# Substitutions in a nanobody modelled against an Anaerococcus SH3 domain-containing protein

Target, an SH3 domain-containing protein from Anaerococcus (possibly a single domain of it): MILSSCQKEDDYQPQEITIHENQKEEKSDDSLQIDGLYEVTDDADIYADMDEETAFDKLEKGSFVKIEGESENGFVRVELDGDSFYIKTKYLKEI

Starting binder, a 113-residue nanobody (VHH): DVQLVESGGGLVQPGGSLRLSCAASESTLSRFIMAWYRQGPGEQRELVAVISRGGSTFYADSVKGRFTISRDNAKNMVYLLMSNLRPEDTAVYYCNRLNGEPWGQGTQVTVSS

A model of the two together, with the target as the first chain:
């Protein structure tokens, strides 16, 4: 008489309940939502312009940024704490 | 938006030096990433140097090794030390938050023999 266990998920990382990002086939920079909040997924360079040579600092993994413009060539302008700069879009995930 | 006043420009001979200053009357500049830009005759405004809140810097290739951006948070000032000036450095120089608006009047630097 073993009823189906009432499962308190015991430490299992529920590997299913994922975000609802069902429309992302295009690795298009246009998928980012202006004014949307995104998380930086790994330590990432930040840039003064859309140019690899303009790197001037880094953001740590886990930082949150707000999108300020459309992405171009893998860069997007973002805002953090009143500052505006560029980051590579590959480091951003929707929260 | 921060209101900024640039100063320290002037006429110098090639090889000379100038120090530009950037002051703000109503804002604490230490809270921001700050930059110097310049606009030469008939040219688009271009980025010259950046300084992060923590002091990390970037310089455009055309000025690297000759210009130094710095900040003095206690005095609420940002500076651009320009050395070994060339005629190509002739421009109006502006300071601002990185990617910020609006722009001040700038300060004219003219390098002429």
């Amino acid at each position: 008489m073993i009823l189906s266990s009432c499962q308190k998920e015991d430490d299992y990382q529920p590997q299913e309940i994922t975000i609802h990002e069902n429309q992302k086939e295009e690795k298009s920079d246009d998928s980012l939502q202006i004014d949307g909040l995104y998380e930086v997924t790994d330590d990432a360079d930040i840039y003064a312009d859309m140019d690899e040579e303009t790197a001037f600092d880094k953001l740590e993994k886990g930082s949150f940024v707000k999108i300020e413009g459309e992405s171009e060539n893998g860069f997007v302008r973002v805002e953090l704490d009143g500052d505006s700069f560029y980051i590579k879009t590959k480091y951003l995930k929707e929260i | 938006d921060v209101q900024l006043v640039e100063s320290g420009g002037g006429l110098v001979q090639p090889g000379g030096s100038l120090r530009l200053s950037c002051a703000a009357s109503e804002s604490t500049l230490s809270r921001f990433i700050m930059a110097w830009y310049r606009q030469g005759p008939g040219e688009q405004r271009e980025l010259v140097a950046v300084i992060s809140r923590g002091g990390s810097t970037f310089y455009a290739d055309s000025v690297k090794g000759r210009f130094t951006i710095s900040r003095d948070n206690a005095k609420n000032m940002v500076y651009l030390l320009m050395s070994n000036l060339r005629p190509e450095d002739t421009a109006v120089y502006y300071c601002n938050r990185l990617n910020g608006e609006p722009w001040g009047q700038g300060t004219q630097v003219t390098v002429s023999s």

The site on the target comprises strand residues Y47, F56, D57, K58, R77, L80, D83, S84, F85 and Y86, and loop residues A48, E53, T54, A55, D81 and G82. In the starting complex, binder I33, V50, S52, F58 and L98 surround target F56, while binder F32, R53, R97 and N99 meet the target stretch from D81 to S84.

All structures and binding outcomes here come from computation, not measurement. Each design is built on and compared with the template, the best sequence up to that point. Substitutions always refer to the binder, and numbering is sequential along each chain, without an antibody scheme.

## 1. F32I/N99Y

Given F32I/N99Y, the design is expected to fall short of the template in binding the target. In CDR1, F32 rests against target G82, whereas I32 only grazes target D83. In CDR3, Y99 trades a hydrogen bond to the backbone of target S84 for one to that of A48, and lies against target A48, R77, S84 and Y86. Binder F58 also loses touch with target E53. The decline cannot be assigned to either substitution alone.

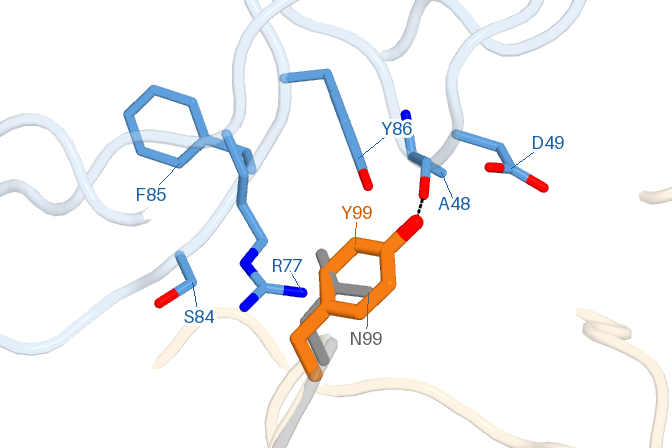
N99Y near target A48, R77, S84 and Y86, with the old side chain in gray, the new one in orange and target residues in blue. These views use one predicted model apiece and draw its polar contacts as dashes; the text follows the consensus of the predictions, so the two can differ.

## 2. R53N/L98I

Against the target, the R53N/L98I design is predicted to perform on par with the template, which is retained. R53 in CDR2 forms a salt bridge with target D83 and a hydrogen bond to the backbone of target D81; N53 makes no lasting contact. In CDR3, I98 preserves leucine's packing against target A48 and F56, as suits a similarly sized hydrocarbon. Binder N99 gains hydrogen bonds with target A48 and R77, which may offset any loss.

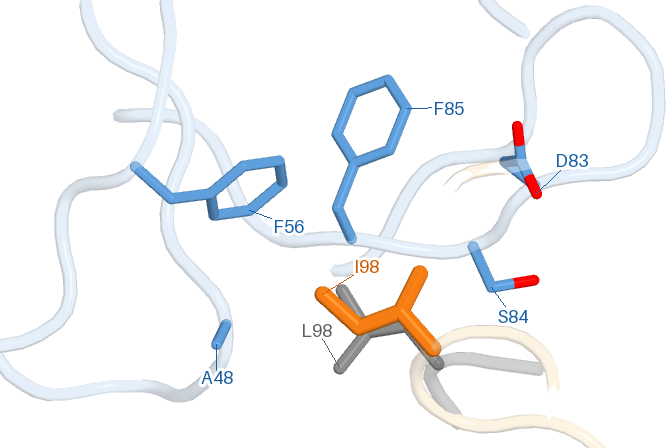
L98I beside target A48, F56 and F85.

## 3. I33L

The predicted effect of I33L is that binding gets much weaker. Either residue at this CDR1 position packs against target F56, D83 and F85 and hydrogen-bonds to D83 through its backbone. Only a contact between binder F58 and target E53 disappears, which hardly explains so large a drop. Isoleucine branches at the β-carbon and leucine one atom further out, so shape may be responsible.

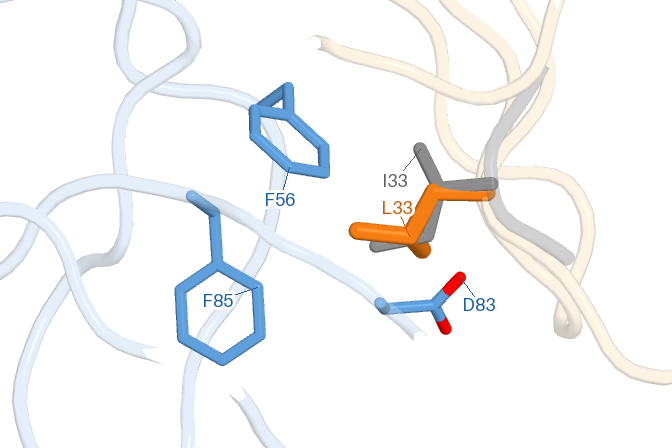
I33L among target F56, D83 and F85.

## 4. R53S

Applied to the template, R53S is predicted to be binding-neutral and is not carried forward. The short serine gives up both the salt bridge to target D83 and the hydrogen bond to the backbone of target D81. As with N53, little changes overall. Ion pairs at a protein surface compete with water, and this one may contribute less than its appearance suggests.

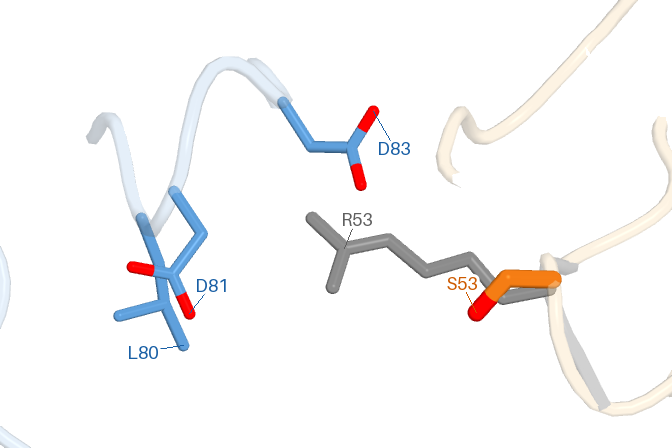
R53S near target L80, D81 and D83.

## 5. S52R

Given S52R, the design is expected to bind far less well than the template. S52 in CDR2 sits against target F56 and D57 and hydrogen-bonds to D57. Arginine keeps those neighbours and makes a salt bridge with D57, while binder L47 and N99 pick up contacts with target A48. These apparent gains do not account for the result; plausibly, a long side chain fits poorly where serine nestles.

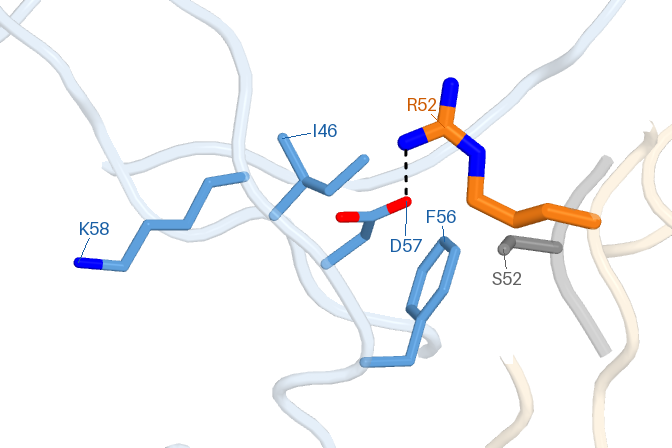
S52R beside target F56, D57 and K58.

## 6. I33V

Against the target, the I33V design is computed to perform about as well as the template, and I33 stays. Valine maintains the packing on target F56 and D83 and the backbone hydrogen bond to D83, but no longer reaches target F85. Binder R53 adds a salt bridge with target D81. Since valine shares isoleucine's β-branch, the comparison with leucine suggests that branching matters more here than reach.

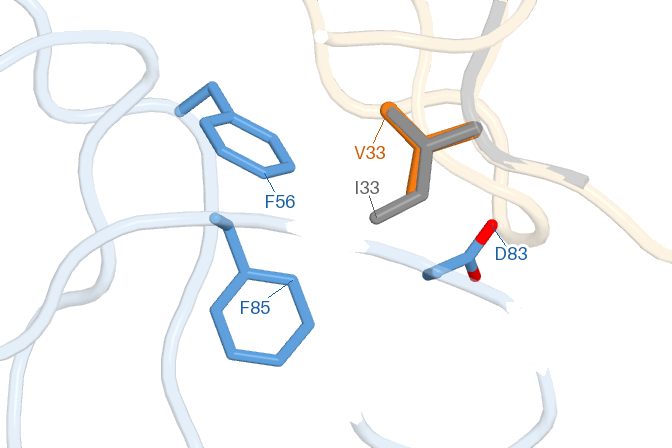
I33V with target F56, D83 and F85.

## 7. F32H

The expected effect of F32H is that binding gets stronger, and this design becomes the template. Where phenylalanine leans on target G82, histidine forms a hydrogen bond with target D83. The imidazole retains a flat ring while offering a donor to the carboxylate, which probably suits this acidic part of the target better than a nonpolar ring does.

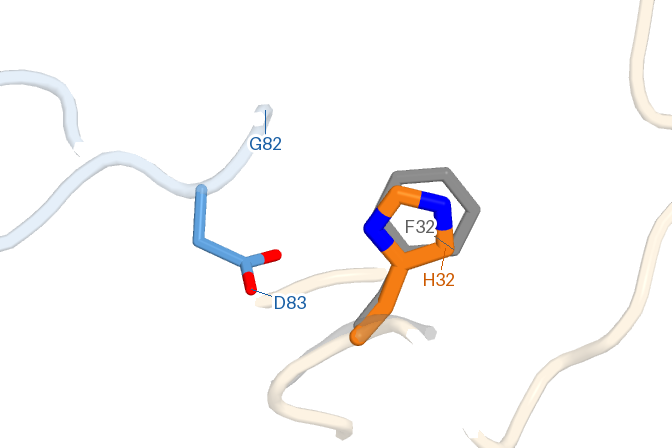
F32H next to target G82 and D83.

## 8. I33L

Applied to the template containing H32, I33L disfavors binding in the model. Leucine again reproduces isoleucine's contacts with target F56, D83 and F85, including the backbone hydrogen bond. This time binder F58 parts from target F56, hinting that the altered branch disturbs neighbouring packing around that ring.

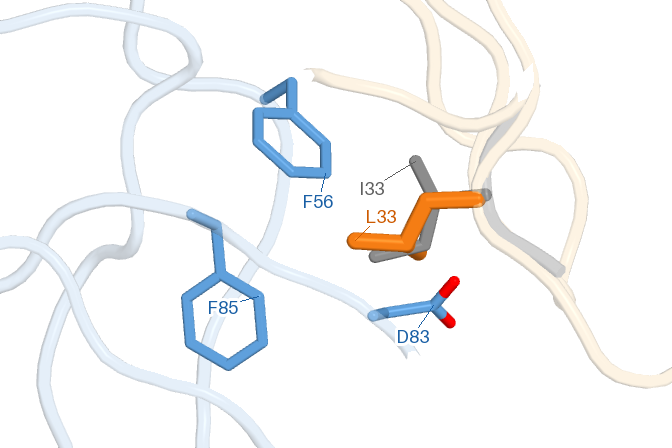
I33L in the H32 background, with target F56, D83 and F85.

## 9. S52E

Given S52E, the design is expected to bind less well than the template. Glutamate still touches target F56 and D57, but replaces serine's hydrogen bond with a negative charge close to D57. A new hydrogen bond from binder H32 to the backbone of target G82 does not make up the difference. Repulsion may contribute, but since arginine also fares poorly, excess length is the simpler shared explanation.

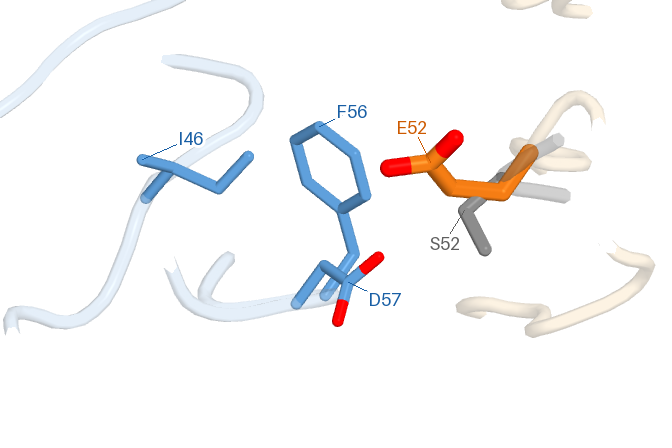
S52E beside target I46, F56 and D57.

## 10. F58V/L98Y

Against the target, the F58V/L98Y design is predicted to perform far worse than the template. Beforehand, F58 in CDR2 covers target E53, T54 and F56, and L98 meets target A48 and F56. The variant cannot be placed reliably on the target, so its contacts are unknown. Shrinking one neighbour of target F56 and enlarging another could spoil the fit, though their effects are not separable.

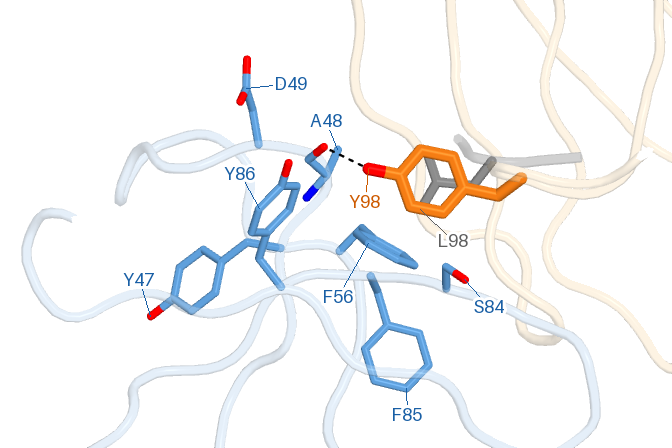
L98Y with target A48, F56, F85 and Y86.

## 11. G54R/S56N

The predicted effect of G54R/S56N is tighter binding, and both CDR2 substitutions enter the template. G54 has no persistent target contact, whereas R54 forms a salt bridge with target D57 and a hydrogen bond to the backbone of target K58. Binder S56 simply touches D57; N56 also hydrogen-bonds to it. Both new side chains offer donors suited to a carboxylate, but neither is tested alone, so the credit belongs to the pair.

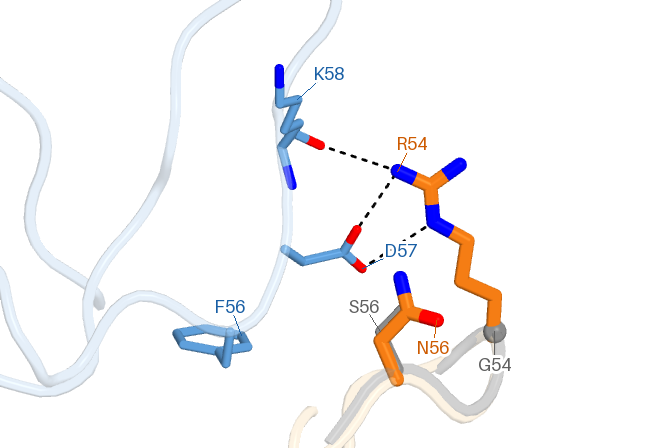
G54R and S56N near target F56, D57 and K58.

## 12. I33L

Applied to the template with the revised CDR2, I33L is predicted to weaken binding. Its own contacts with target F56, D83 and F85 persist, while binder F58 leaves target F56 and binder R53 loses a hydrogen bond to the backbone of target L80. The penalty thus recurs in different backgrounds, supporting a local preference for β-branching.

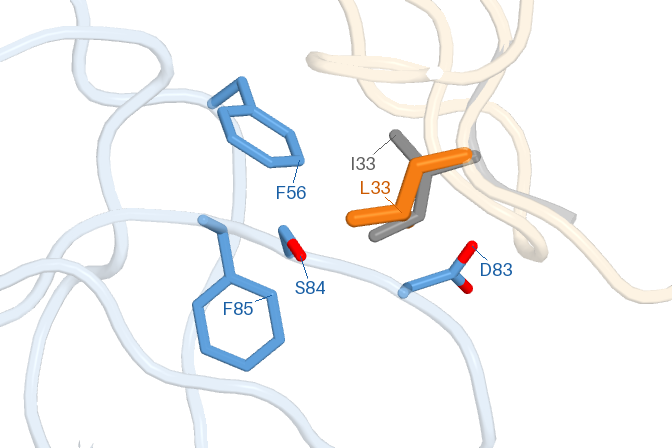
I33L with target F56, D83 and F85, the old binder superimposed on the new pose.

## 13. L98Q

Given L98Q, the design is expected to fall well short of the template in binding. Glutamine exchanges leucine's packing on target A48 and F56 for a hydrogen bond to the A48 backbone. Binder R53, R97 and N99 also lose their hydrogen bonds to the backbones of target L80, G82 and S84, respectively. The longer, polar side chain may unsettle the surrounding interface.

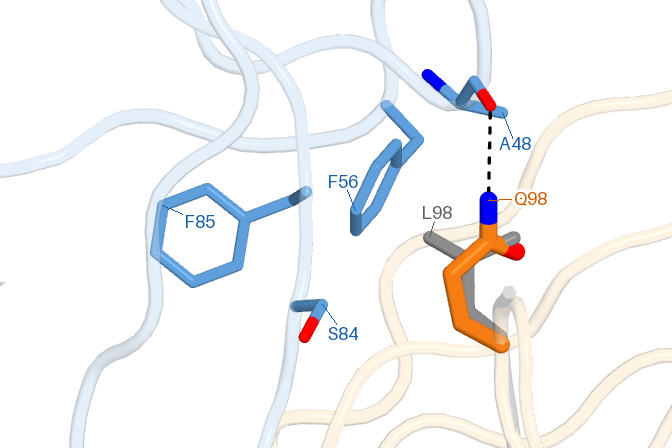
L98Q among target A48, F56, S84 and F85.

## 14. N99D

Against the target, the N99D design is modelled as level with the template, so N99 remains. Asparagine's hydrogen bond to the backbone of target S84 gives way to a salt bridge with target R77. Aspartate is nearly the same size and complements the arginine's charge, but one polar interaction appears merely to replace another.

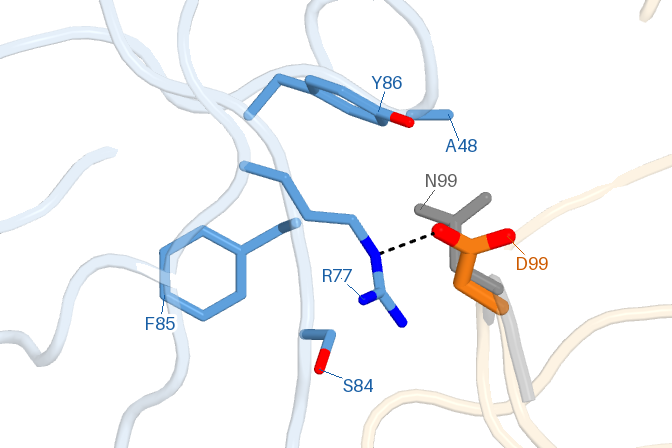
N99D near target R77, S84 and Y86.

## 15. N99L

The computed effect of N99L is stronger binding, and the substitution joins the template. Leucine forgoes the hydrogen bond to the backbone of target S84 and instead packs against target R77, S84, F85 and Y86. Covering this partly aromatic surface probably yields more than either polar interaction does. Y99 reaches a similar patch in a design predicted to be weaker, but its bulk, or the accompanying F32I, could explain that difference.

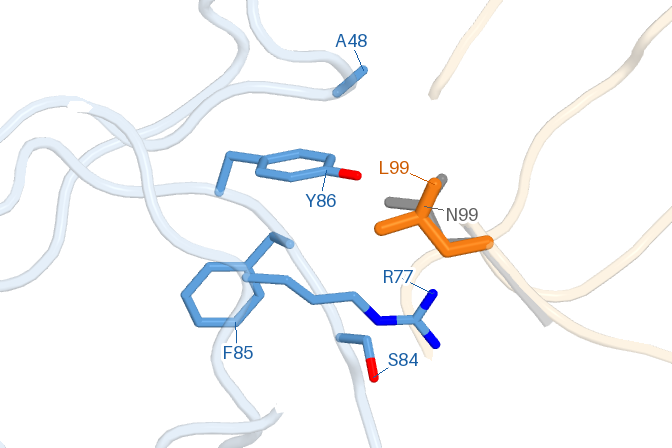
N99L beside target R77, S84, F85 and Y86.

## 16. L98W

Applied to the template, L98W strongly disfavors binding in the prediction. L98 now fits against target A48, F56 and F85, whereas the tryptophan variant yields no dependable bound arrangement. The indole is probably too large for this space, consistent with the earlier design containing Y98.

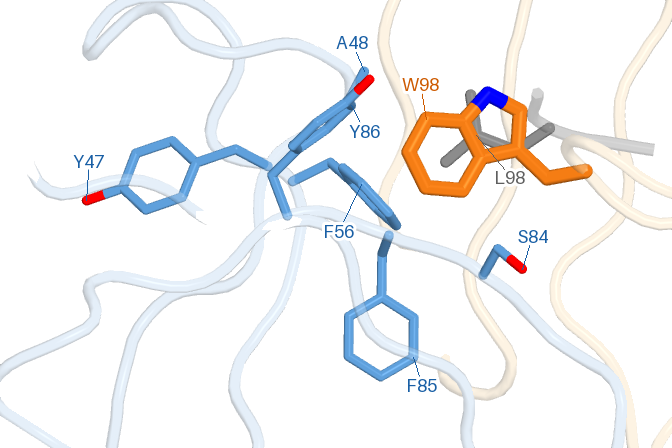
L98W with target A48, F56, F85 and Y86.

## 17. I33T/L98D

Given I33T/L98D, the design is expected to roughly equal the template in binding, and neither substitution is kept. T33, also β-branched, retains packing on target F56 and the backbone hydrogen bond to target D83. It adds a side-chain hydrogen bond to D83 but loses contact with target F85. D98 abandons leucine's packing, hydrogen-bonds through its backbone to target R77 and brings like charge near D83.

Elsewhere, binder H32 switches its hydrogen bond from target D83 to the G82 backbone, binder L99 leaves target R77 and S84 and gains A48, and binder F58 touches target E53. The contacts do not readily explain the tie. Compensation is possible, and aspartate's compactness may make it easier to accommodate than glutamine.

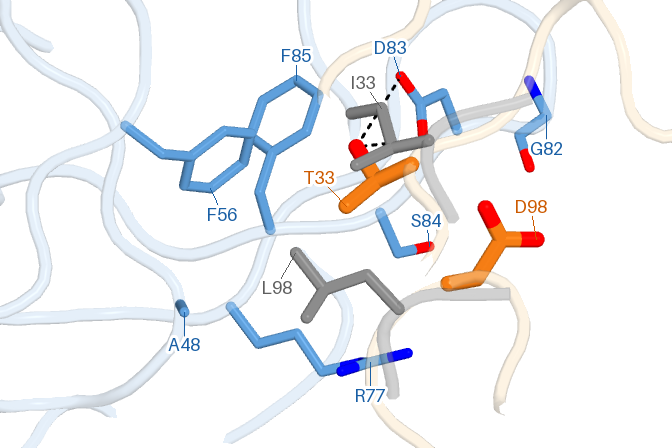
I33T and L98D with target A48, F56, R77, D83 and F85.

## Final design and preferences of the site

The best design overall is design 15, carrying F32H/G54R/S56N/N99L. It has a confidently modelled interface and is predicted to bind far better than the starting nanobody.

Final sequence: DVQLVESGGGLVQPGGSLRLSCAASESTLSRHIMAWYRQGPGEQRELVAVISRRGNTFYADSVKGRFTISRDNAKNMVYLLMSNLRPEDTAVYYCNRLLGEPWGQGTQVTVSS

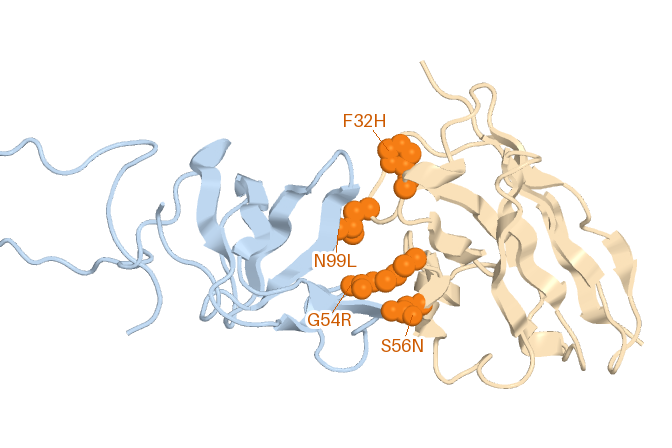
The whole final complex, with the target in pale blue, the binder in pale orange and side chains that differ from the start as orange spheres.

The predictions favor a closely fitted core around target F56, supplied by binder I33, V50, S52, F58 and L98. Position 33 prefers a β-branched residue: isoleucine or valine, with threonine tolerated alongside L98D. Position 52 favors the small serine over long side chains of either charge. Position 98 favors a compact residue such as leucine; isoleucine and aspartate are tolerated, though each is seen only with another substitution. V50 is untested, and F58 is never changed alone.

Around that core, the predictions favor hydrogen-bond donors facing the target's aspartates: binder H32 at target D83, and binder R54 with N56 at target D57. Binder position 99 does best with leucine, covering target R77 and S84 to Y86, while the salt bridges of binder R53 appear dispensable. The choices to avoid are leucine at binder position 33, arginine or glutamate at 52, and glutamine, tryptophan or probably tyrosine at 98. In these models, an added salt bridge or hydrogen bond does not rescue a side chain that appears to fit the core poorly.